# Shaping a minibinder for a bacterial DUF2185 protein

A tryptophan on a beta strand marks this binding site on a bacterial DUF2185 domain-containing protein, in the company of methionines, isoleucines and an acidic loop. All structures and binding outcomes described here come from computation rather than experiment.

Target sequence: MAISNWVFSDEPNVMVITTRNIINNINPILSVWHDEEDRMWQFLDGTDVNEEDAMIVSLEKIVDIDNSVEEVSNLPLGWVAWREQKGSAWREQKGSAWKKQRG

Starting 67-residue minibinder: SRHLGLAGRERAVASHIAEMAREAADNPELAREKAREFLEQFAQQFRFSEEQLREIFRMAEELIERQ

Modelled complex:
């Protein structure tokens, strides 16, 4: 058995937010949020999030689904990482730059 | 929104806690006790104030009672 190599500073068993479609392998993980207020991680598919579809799982479950999230394990509090498709390089920016557009 | 804001994250936690509590308990009284235990575990991970933890617990209780 290979030695486990855990790259996040948060423990594998911490709870994080994702969506049903990601857990059910319908949509890929395309955005990662590291929220400043509560230190929560969100692993999302880049579309609008319906709260009814939000799920909480362990961080290790996310890595098991798509280990490429390890590439953004050092994402600072208050930042978002995003990519256009699975396999693409992650881009990172401050979450404040994602302020919701008002119509 | 493309992610959950603070209130939405609190609701997601409450919903998750209620779901776990109902799966772990045969009746609402036991489910409420399990919800408190799960919330205490979550509180070790996150930077929630006491007021936020009480609100999350209240929401979880409400969800448990509706079903």
């Amino acid at each position: 058995m290979a030695i486990s190599n855990w790259v996040f500073s948060d423990e594998p068993n911490v709870m994080v937010i994702t969506t049903r479609n990601i857990i059910n392998n319908i949509n890929p993980i395309l955005s990662v949020w590291h929220d400043e207020e509560d230190r929560m991680w969100q692993f999302l598919d880049g579309t609008d999030v319906n709260e009814e579809d939000a799920m909480i799982v362990s961080l290790e479950k996310i890595v098991d689904i798509d280990n490429s999230v390890e590439e953004v394990s050092n994402l600072p509090l208050g930042w978002v990482a995003w990519r256009e498709q699975k396999g693409s390089a992650w881009r990172e920016q401050k979450g404040s730059a994602w302020k919701k557009q008002r119509g | 929104s493309r992610h959950l804001g603070l209130a939405g994250r609190e609701r997601a936690v409450a919903s998750h806690i209620a779901e776990m509590a109902r799966e772990a308990a045969d009746n609402p009284e036991l489910a409420r006790e399990k919800a408190r235990e799960f919330l205490e575990q979550f509180a070790q991970q996150f930077r929630f104030s006491e007021e936020q933890l009480r609100e999350i617990f209240r929401m979880a209780e409400e969800l448990i009672e509706r079903q």

The binder meets the target with its opening loop, its first two helices and the loop after helix 2. Every mutation is in the binder, and each variant builds on the best design so far, initially the starting sequence.

## H3F and F48T

If the starting design acquires H3F and F48T, which way does binding move? Probably nowhere; the prediction stays flat.

In the opening loop, Phe3 keeps histidine's contact with target Trp33 and also reaches target Lys99. After helix 2, Thr48 gives up phenylalanine's contact with target Asp38. The effects may be small or may cancel, and neither mutation is kept.

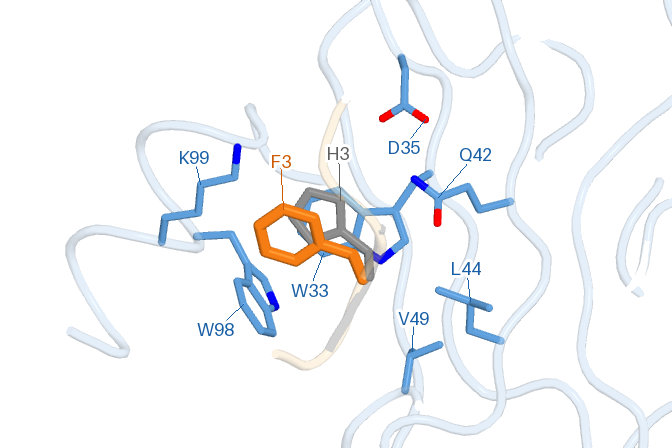
H3F is shown near target Trp33 and Lys99, with the old side chain gray, the new one orange and target residues blue. Only one of the repeated predictions is pictured each time, with dashes for its possible hydrogen bonds; the description keeps to bonds found in a majority of the models.

## L4T and R11H

In which direction do L4T and R11H push binding? Steeply downward, according to the prediction.

The binder's Leu4 rests against target Ile17 and Val49. Threonine keeps the backbone hydrogen bond to target Gln42 and adds another, but leaves those nonpolar partners. On helix 1, His11 touches target Glu52 in place of arginine's salt bridge to target Glu51. Either loss could matter, and the pair is dropped.

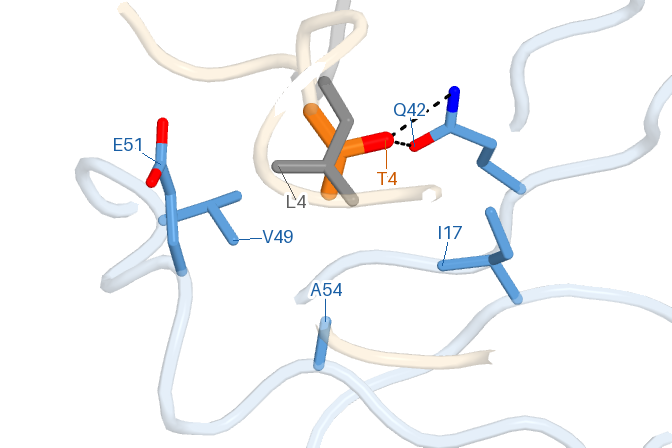
L4T is shown with target Ile17, Gln42 and Val49.

## H3T and L4T

Would a variant with H3T and L4T lose its grip on the target? Yes, its predicted grip loosens greatly.

The binder's Thr3 still meets target Trp33 and adds target Leu44, while Thr4 again abandons target Ile17 and Val49. The pair is discarded. Both L4T variants fare badly, suggesting that a hydrogen bond cannot replace leucine's hydrophobic fit, although neither tests it alone.

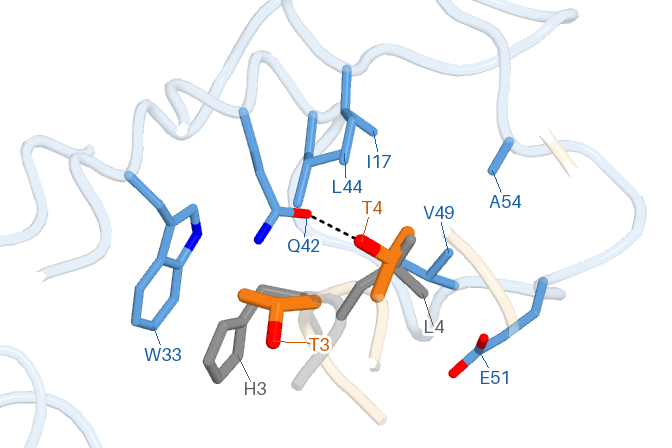
H3T and L4T appear among target Ile17, Trp33, Leu44 and Val49.

## H3R and R47A

How does the variant with H3R and R47A fare against the target? It is predicted to fare better, and becomes the best design so far.

The binder's Arg3 lies against target Trp33 and adds a salt bridge to target Asp35, a natural pairing for a flat, positive group. After helix 2, Ala47 removes a positive charge close to target Arg39 and forms a backbone hydrogen bond with target Asp38. Better charge matching plausibly explains the gain, but neither mutation can claim it alone.

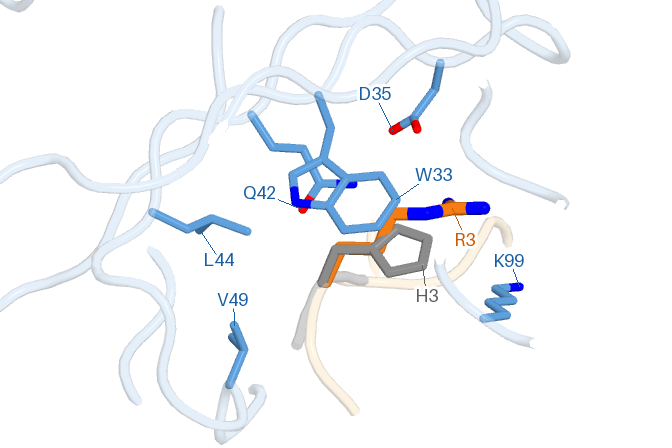
H3R is shown beside target Trp33 and Asp35.

## F46Y and A47R

Is the variant with F46Y and A47R predicted to bind more strongly? No, it appears comparable, and is not kept.

The binder's Tyr46 retains contact with target Met15 and Met40 and hydrogen-bonds to the Met15 backbone, while binder Gln45 loses its own bond there. Arg47 preserves alanine's backbone bond with target Asp38. Its return without evident cost hints that charge relief is not the whole story behind the previous gain.

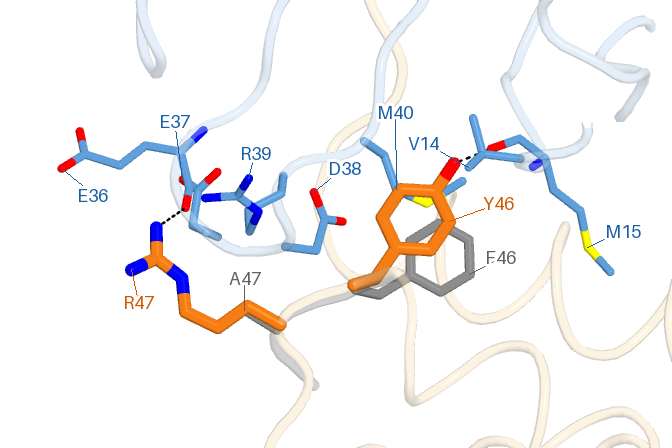
F46Y and A47R appear with target Met15, Asp38, Arg39 and Met40.

## S1H and Q45I

If the best design so far acquires S1H and Q45I, which way does binding move? Downward, the prediction says.

The binder's His1 keeps serine's backbone pairing with target Val49. On helix 2, Ile45 still touches target Val14 and gains a backbone bond to target Arg39, but lacks glutamine's amide for bonding to the target's Met15 backbone. That loss is a plausible cause, and both mutations are set aside.

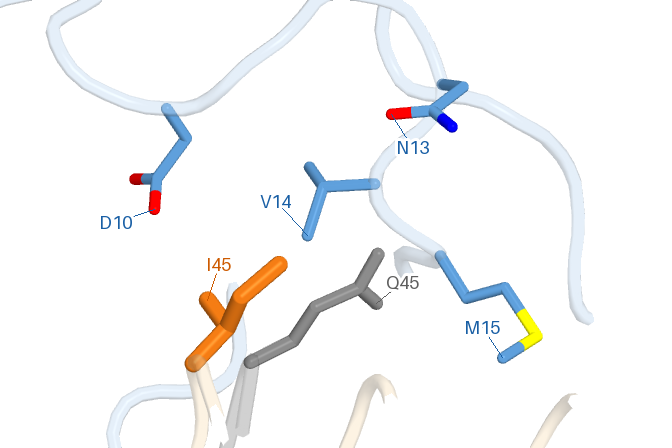
Q45I is shown near target Asn13, Val14 and Met15.

## F46T and M59D

In which direction do F46T and M59D push binding? Nowhere; computed binding stays put, as does the design.

The binder's Thr46 only grazes target Asp38 and Met40, whereas phenylalanine lies against target Met15 and Met40. Position 59, on helix 3, has no lasting contact either way. Binder Phe42 now reaches target Met40, which may compensate for the missing ring.

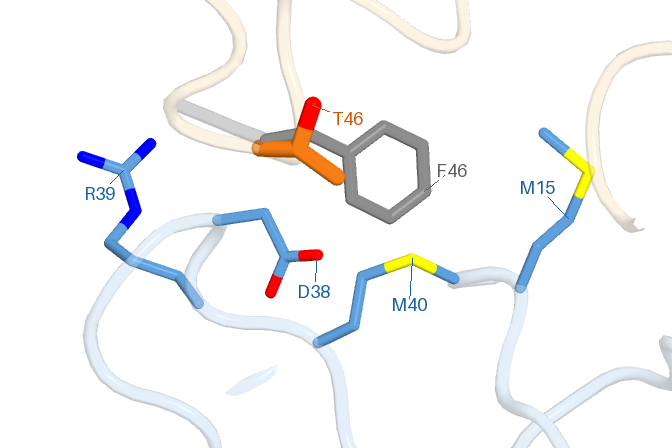
F46T appears with target Met15, Asp38 and Met40.

## R11L and Q45V

Would a variant with R11L and Q45V lose its grip? Yes, its grip is expected to loosen, so it is dropped.

The binder's uncharged Leu11 cannot keep the salt bridge to target Glu51. Val45, like isoleucine, touches target Val14 but forfeits the bond to the target's Met15 backbone. The repeated pattern suggests that glutamine's polar tip is useful, though the lost salt bridge may contribute too.

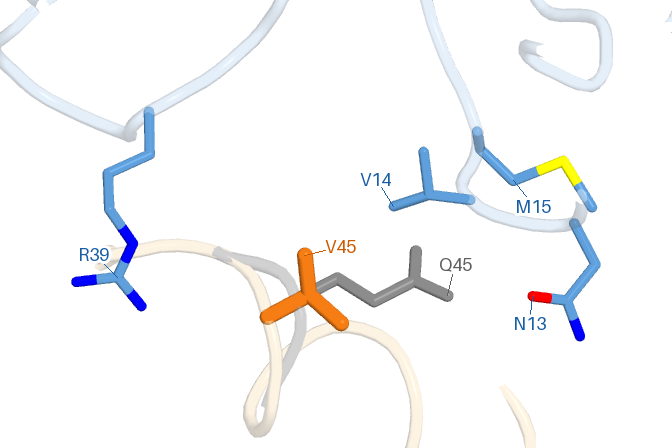
Q45V is shown with target Val14, Met15 and Arg39.

## R9N and V13M

How does the variant with R9N and V13M compare with the best design so far? It fares far worse in the prediction.

From helix 1, Arg9 stretches along target Ile17 and Met40 and forms salt bridges with target Asp35, Glu37 and Asp38. Short, neutral asparagine manages only the Ile17 contact and a hydrogen bond to Asp38. Binder Met13 meets target Ile56 instead of Met40. Losing the charge pairing seems the likelier cause, and neither mutation is kept.

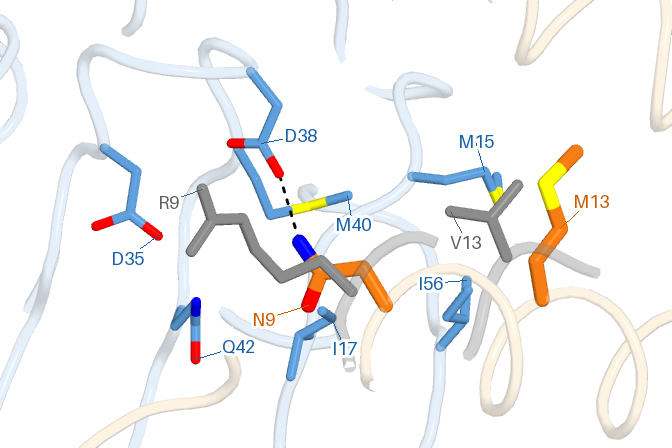
R9N and V13M appear among target Ile17, Asp35, Asp38, Met40 and Ile56.

## R2L and F48V

Is the variant with R2L and F48V predicted to bind more strongly? No, it appears to bind much more weakly, and is discarded.

In the opening loop, Leu2 trades arginine's hydrogen bond to the target's Gly46 backbone for contact with target Thr47 and Trp98. Binder Val48 scarcely reaches target Asp38, and helix 1 loses some packing against target Asp38, Met40 and Ile56. These scattered changes do not clearly explain so large a fall.

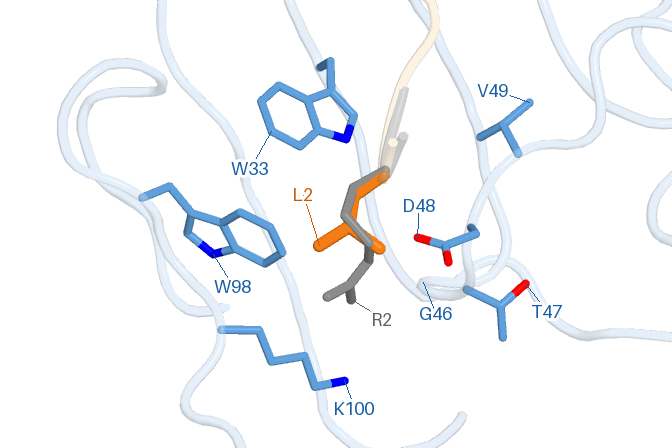
R2L is shown near target Gly46, Thr47 and Trp98.

## H16F and F46H

If the best design so far acquires H16F and F46H, which way does binding move? Upward in the prediction, so both are carried forward.

On helix 1, Phe16 meets the same target residues as histidine, Met15 and Ile56, with a more hydrophobic ring. Binder His46 stays against target Met40 and hydrogen-bonds to the target's Met15 backbone, while binder Gln45 gains a bond to the target's Asn13 backbone. Better nonpolar matching and added hydrogen bonding may both help; their shares cannot be separated.

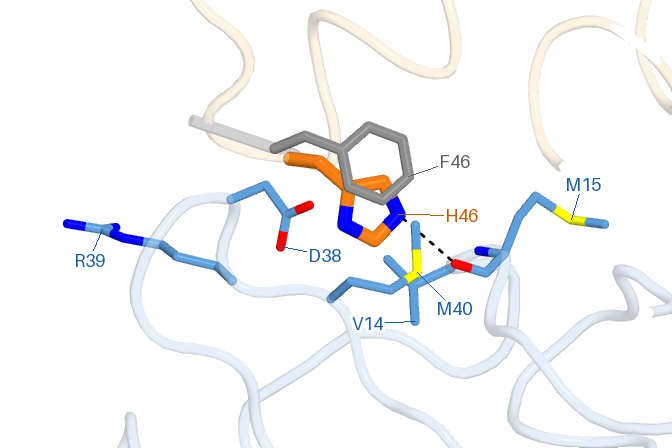
F46H appears with target Val14, Met15 and Met40.

## S15R and E65R

In which direction do S15R and E65R push binding? Neither way; modelled binding holds level.

On helix 1, Arg15 reaches the backbone of target Glu51 and Ala54, where serine has no stable contact. Position 65, on helix 3, remains uninvolved. The new hydrogen bonds may be offset by lost packing, including binder Phe42 against target Ile56. Neither mutation is adopted.

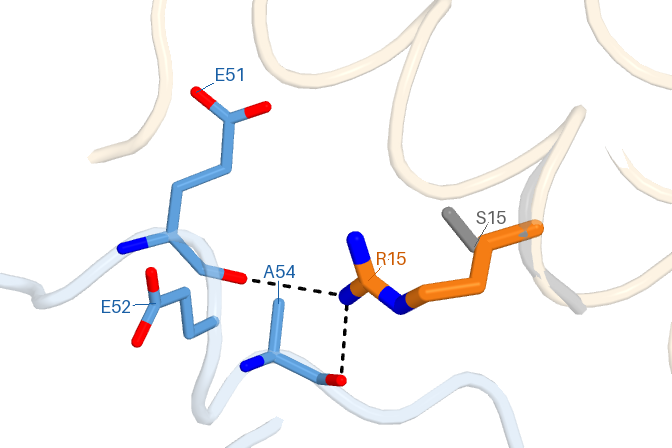
S15R is shown beside target Glu51, Glu52 and Ala54.

## F42T and H46T

Would a variant with F42T and H46T lose its grip? No, its predicted grip stays about the same.

On helix 2, Thr42 keeps target Met15 but lets go of target Ile56. Binder Thr46 keeps target Met40 but loses the bond to the Met15 backbone. Neither ring seems essential here, nor does histidine's hydrogen bond. The best design so far is unchanged.

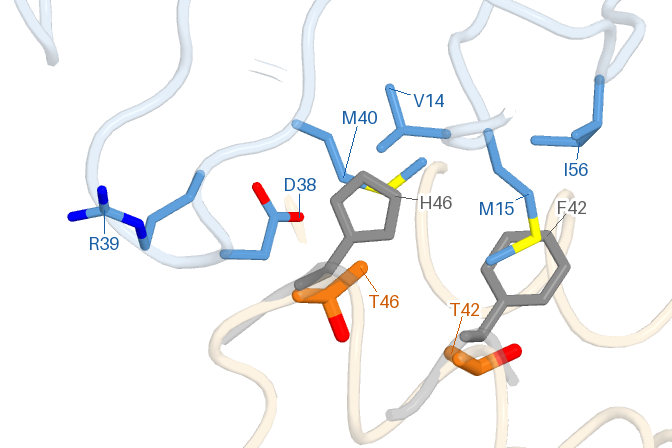
F42T and H46T appear with target Met15, Met40 and Ile56.

## R2Q and A47H

How does the variant with R2Q and A47H fare against the target? It is computed to fare worse, and is dropped.

The binder's Gln2 retains the bond to the target's Gly46 backbone, hydrogen-bonds to target Trp98 instead of lying against it, and removes a positive charge near target Arg102. Binder His47 keeps alanine's contacts with target Asp38 and Arg39. The contacts offer no clear reason for the decline.

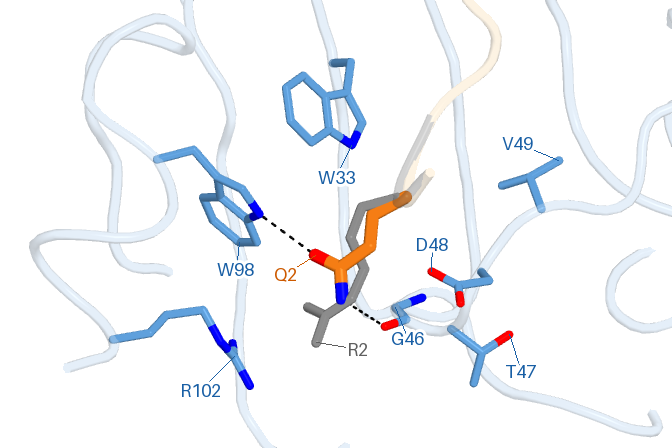
R2Q is shown with target Gly46, Trp98 and Arg102.

## R2M and F48P

Is the variant with R2M and F48P predicted to bind more strongly? No, it appears comparable.

The binder's Met2 lies along target Gly46, Thr47 and Asp48, giving up arginine's hydrogen bond and its contact with target Trp98, but avoiding the like charge of target Arg102. Binder Pro48 leaves target Asp38. As with F48T, that contact looks dispensable. Neither mutation is kept.

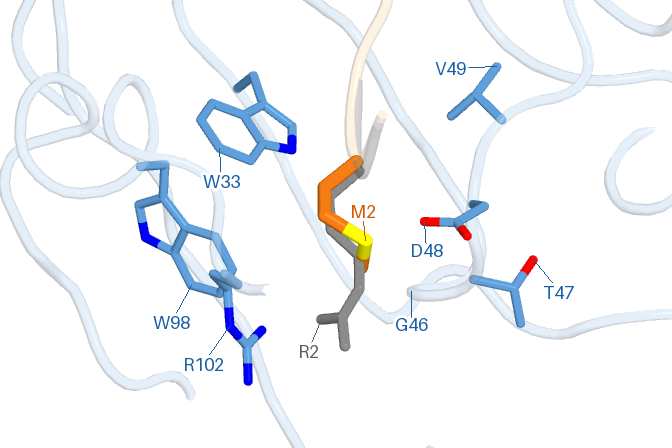
R2M appears near target Gly46, Thr47 and Asp48.

## L4P and F16V

If the best design so far acquires L4P and F16V, which way does binding move? Sharply downward, by prediction.

The binder's Pro4 retains target Val49 and the backbone bond to target Gln42, but loses target Ile17 and Glu51. Binder Val16 reaches target Ile56 but no longer Met15. Both reduce hydrophobic coverage, and proline may also reshape the loop. The pair is discarded, and the result again points toward Leu4 without isolating it.

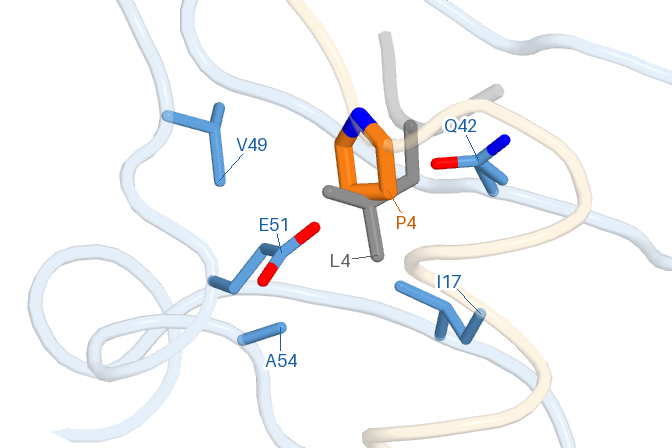
L4P is shown among target Ile17, Gln42, Val49 and Glu51.

## S15R and N27D

In which direction do S15R and N27D push binding? Nowhere much, the prediction indicates, so the design stays as it is.

The binder's Arg15 again bonds to the backbone of target Glu51 and Ala54, while loop position 27 has no lasting contact before or after. Binder Arg9 and Phe42 again lose target Met40 and Ile56, respectively, which suggests an even exchange of contacts.

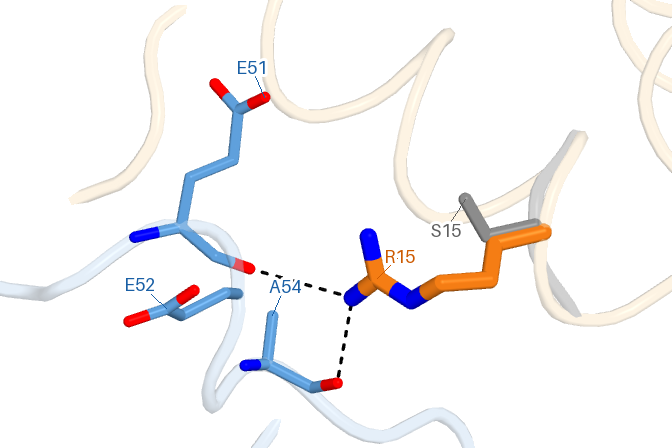
S15R appears with target Glu51, Glu52 and Ala54.

## R2L and A12I

Would a variant with R2L and A12I lose its grip? No, its modelled grip is about the same, and it is not adopted.

The binder's Leu2 loses the bond to target Gly46 and rests against target Thr47, Asp48 and Trp98. On helix 1, Ile12 fills out alanine's marginal contact, meeting target Ile17, Ala54, Met55 and Ile56. Either this packing offsets a cost of R2L, or R2L is mild and the earlier fall depends on F48V or the surrounding sequence.

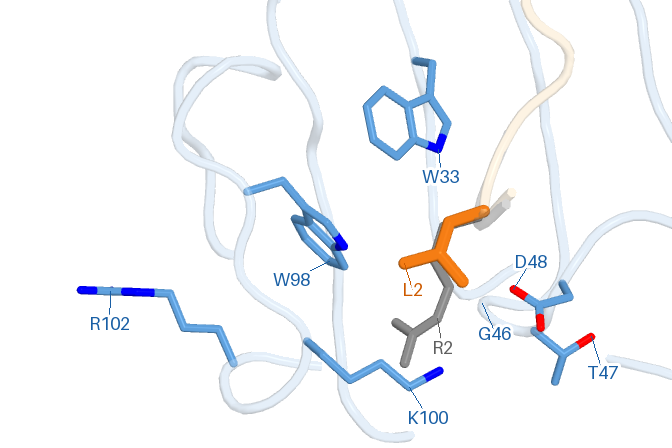
R2L is shown beside target Thr47, Asp48 and Trp98.

## The resulting design

The best design overall carries H3R, H16F, F46H and R47A. It is predicted to bind far better than the start, and its interface is modelled with confidence.

Final sequence: SRRLGLAGRERAVASFIAEMAREAADNPELAREKAREFLEQFAQQHAFSEEQLREIFRMAEELIERQ

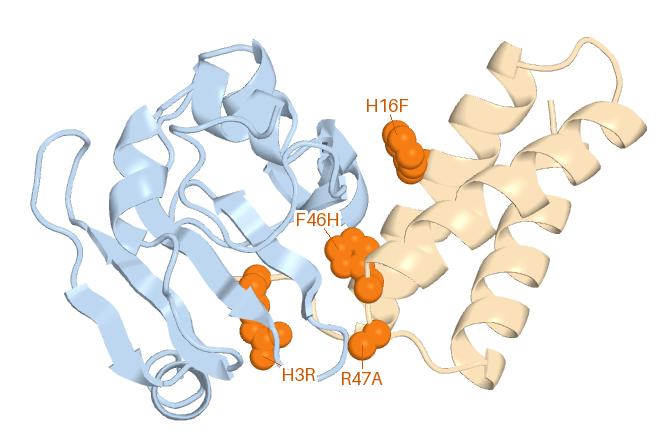
The whole complex shows the target in pale blue and the binder in pale orange, with side chains that differ from the start as orange spheres.

## What this target wants from a binder

The predictions favor leucine at binder position 4, against target Ile17 and Val49, and arginine at position 9, facing target Asp35, Glu37 and Asp38. They also favor arginine at 3 beside target Trp33 and Asp35, a large hydrophobic ring at 16 over target Met15 and Ile56, and glutamine at 45 to bond with the target backbone. Because the mutations come in pairs, each assignment is an inference.

Binder position 46 accepts several side chains, position 42 tolerates threonine, and alanine suffices at 47. Positions 2 and 48 give mixed results, and extra contacts from 12 or 15 bring no clear predicted gain. The predictions argue against shortening Leu4, neutralizing Arg9 or putting a branched nonpolar residue at 45, and they suggest caution in breaking the salt bridge from binder Arg11 to target Glu51.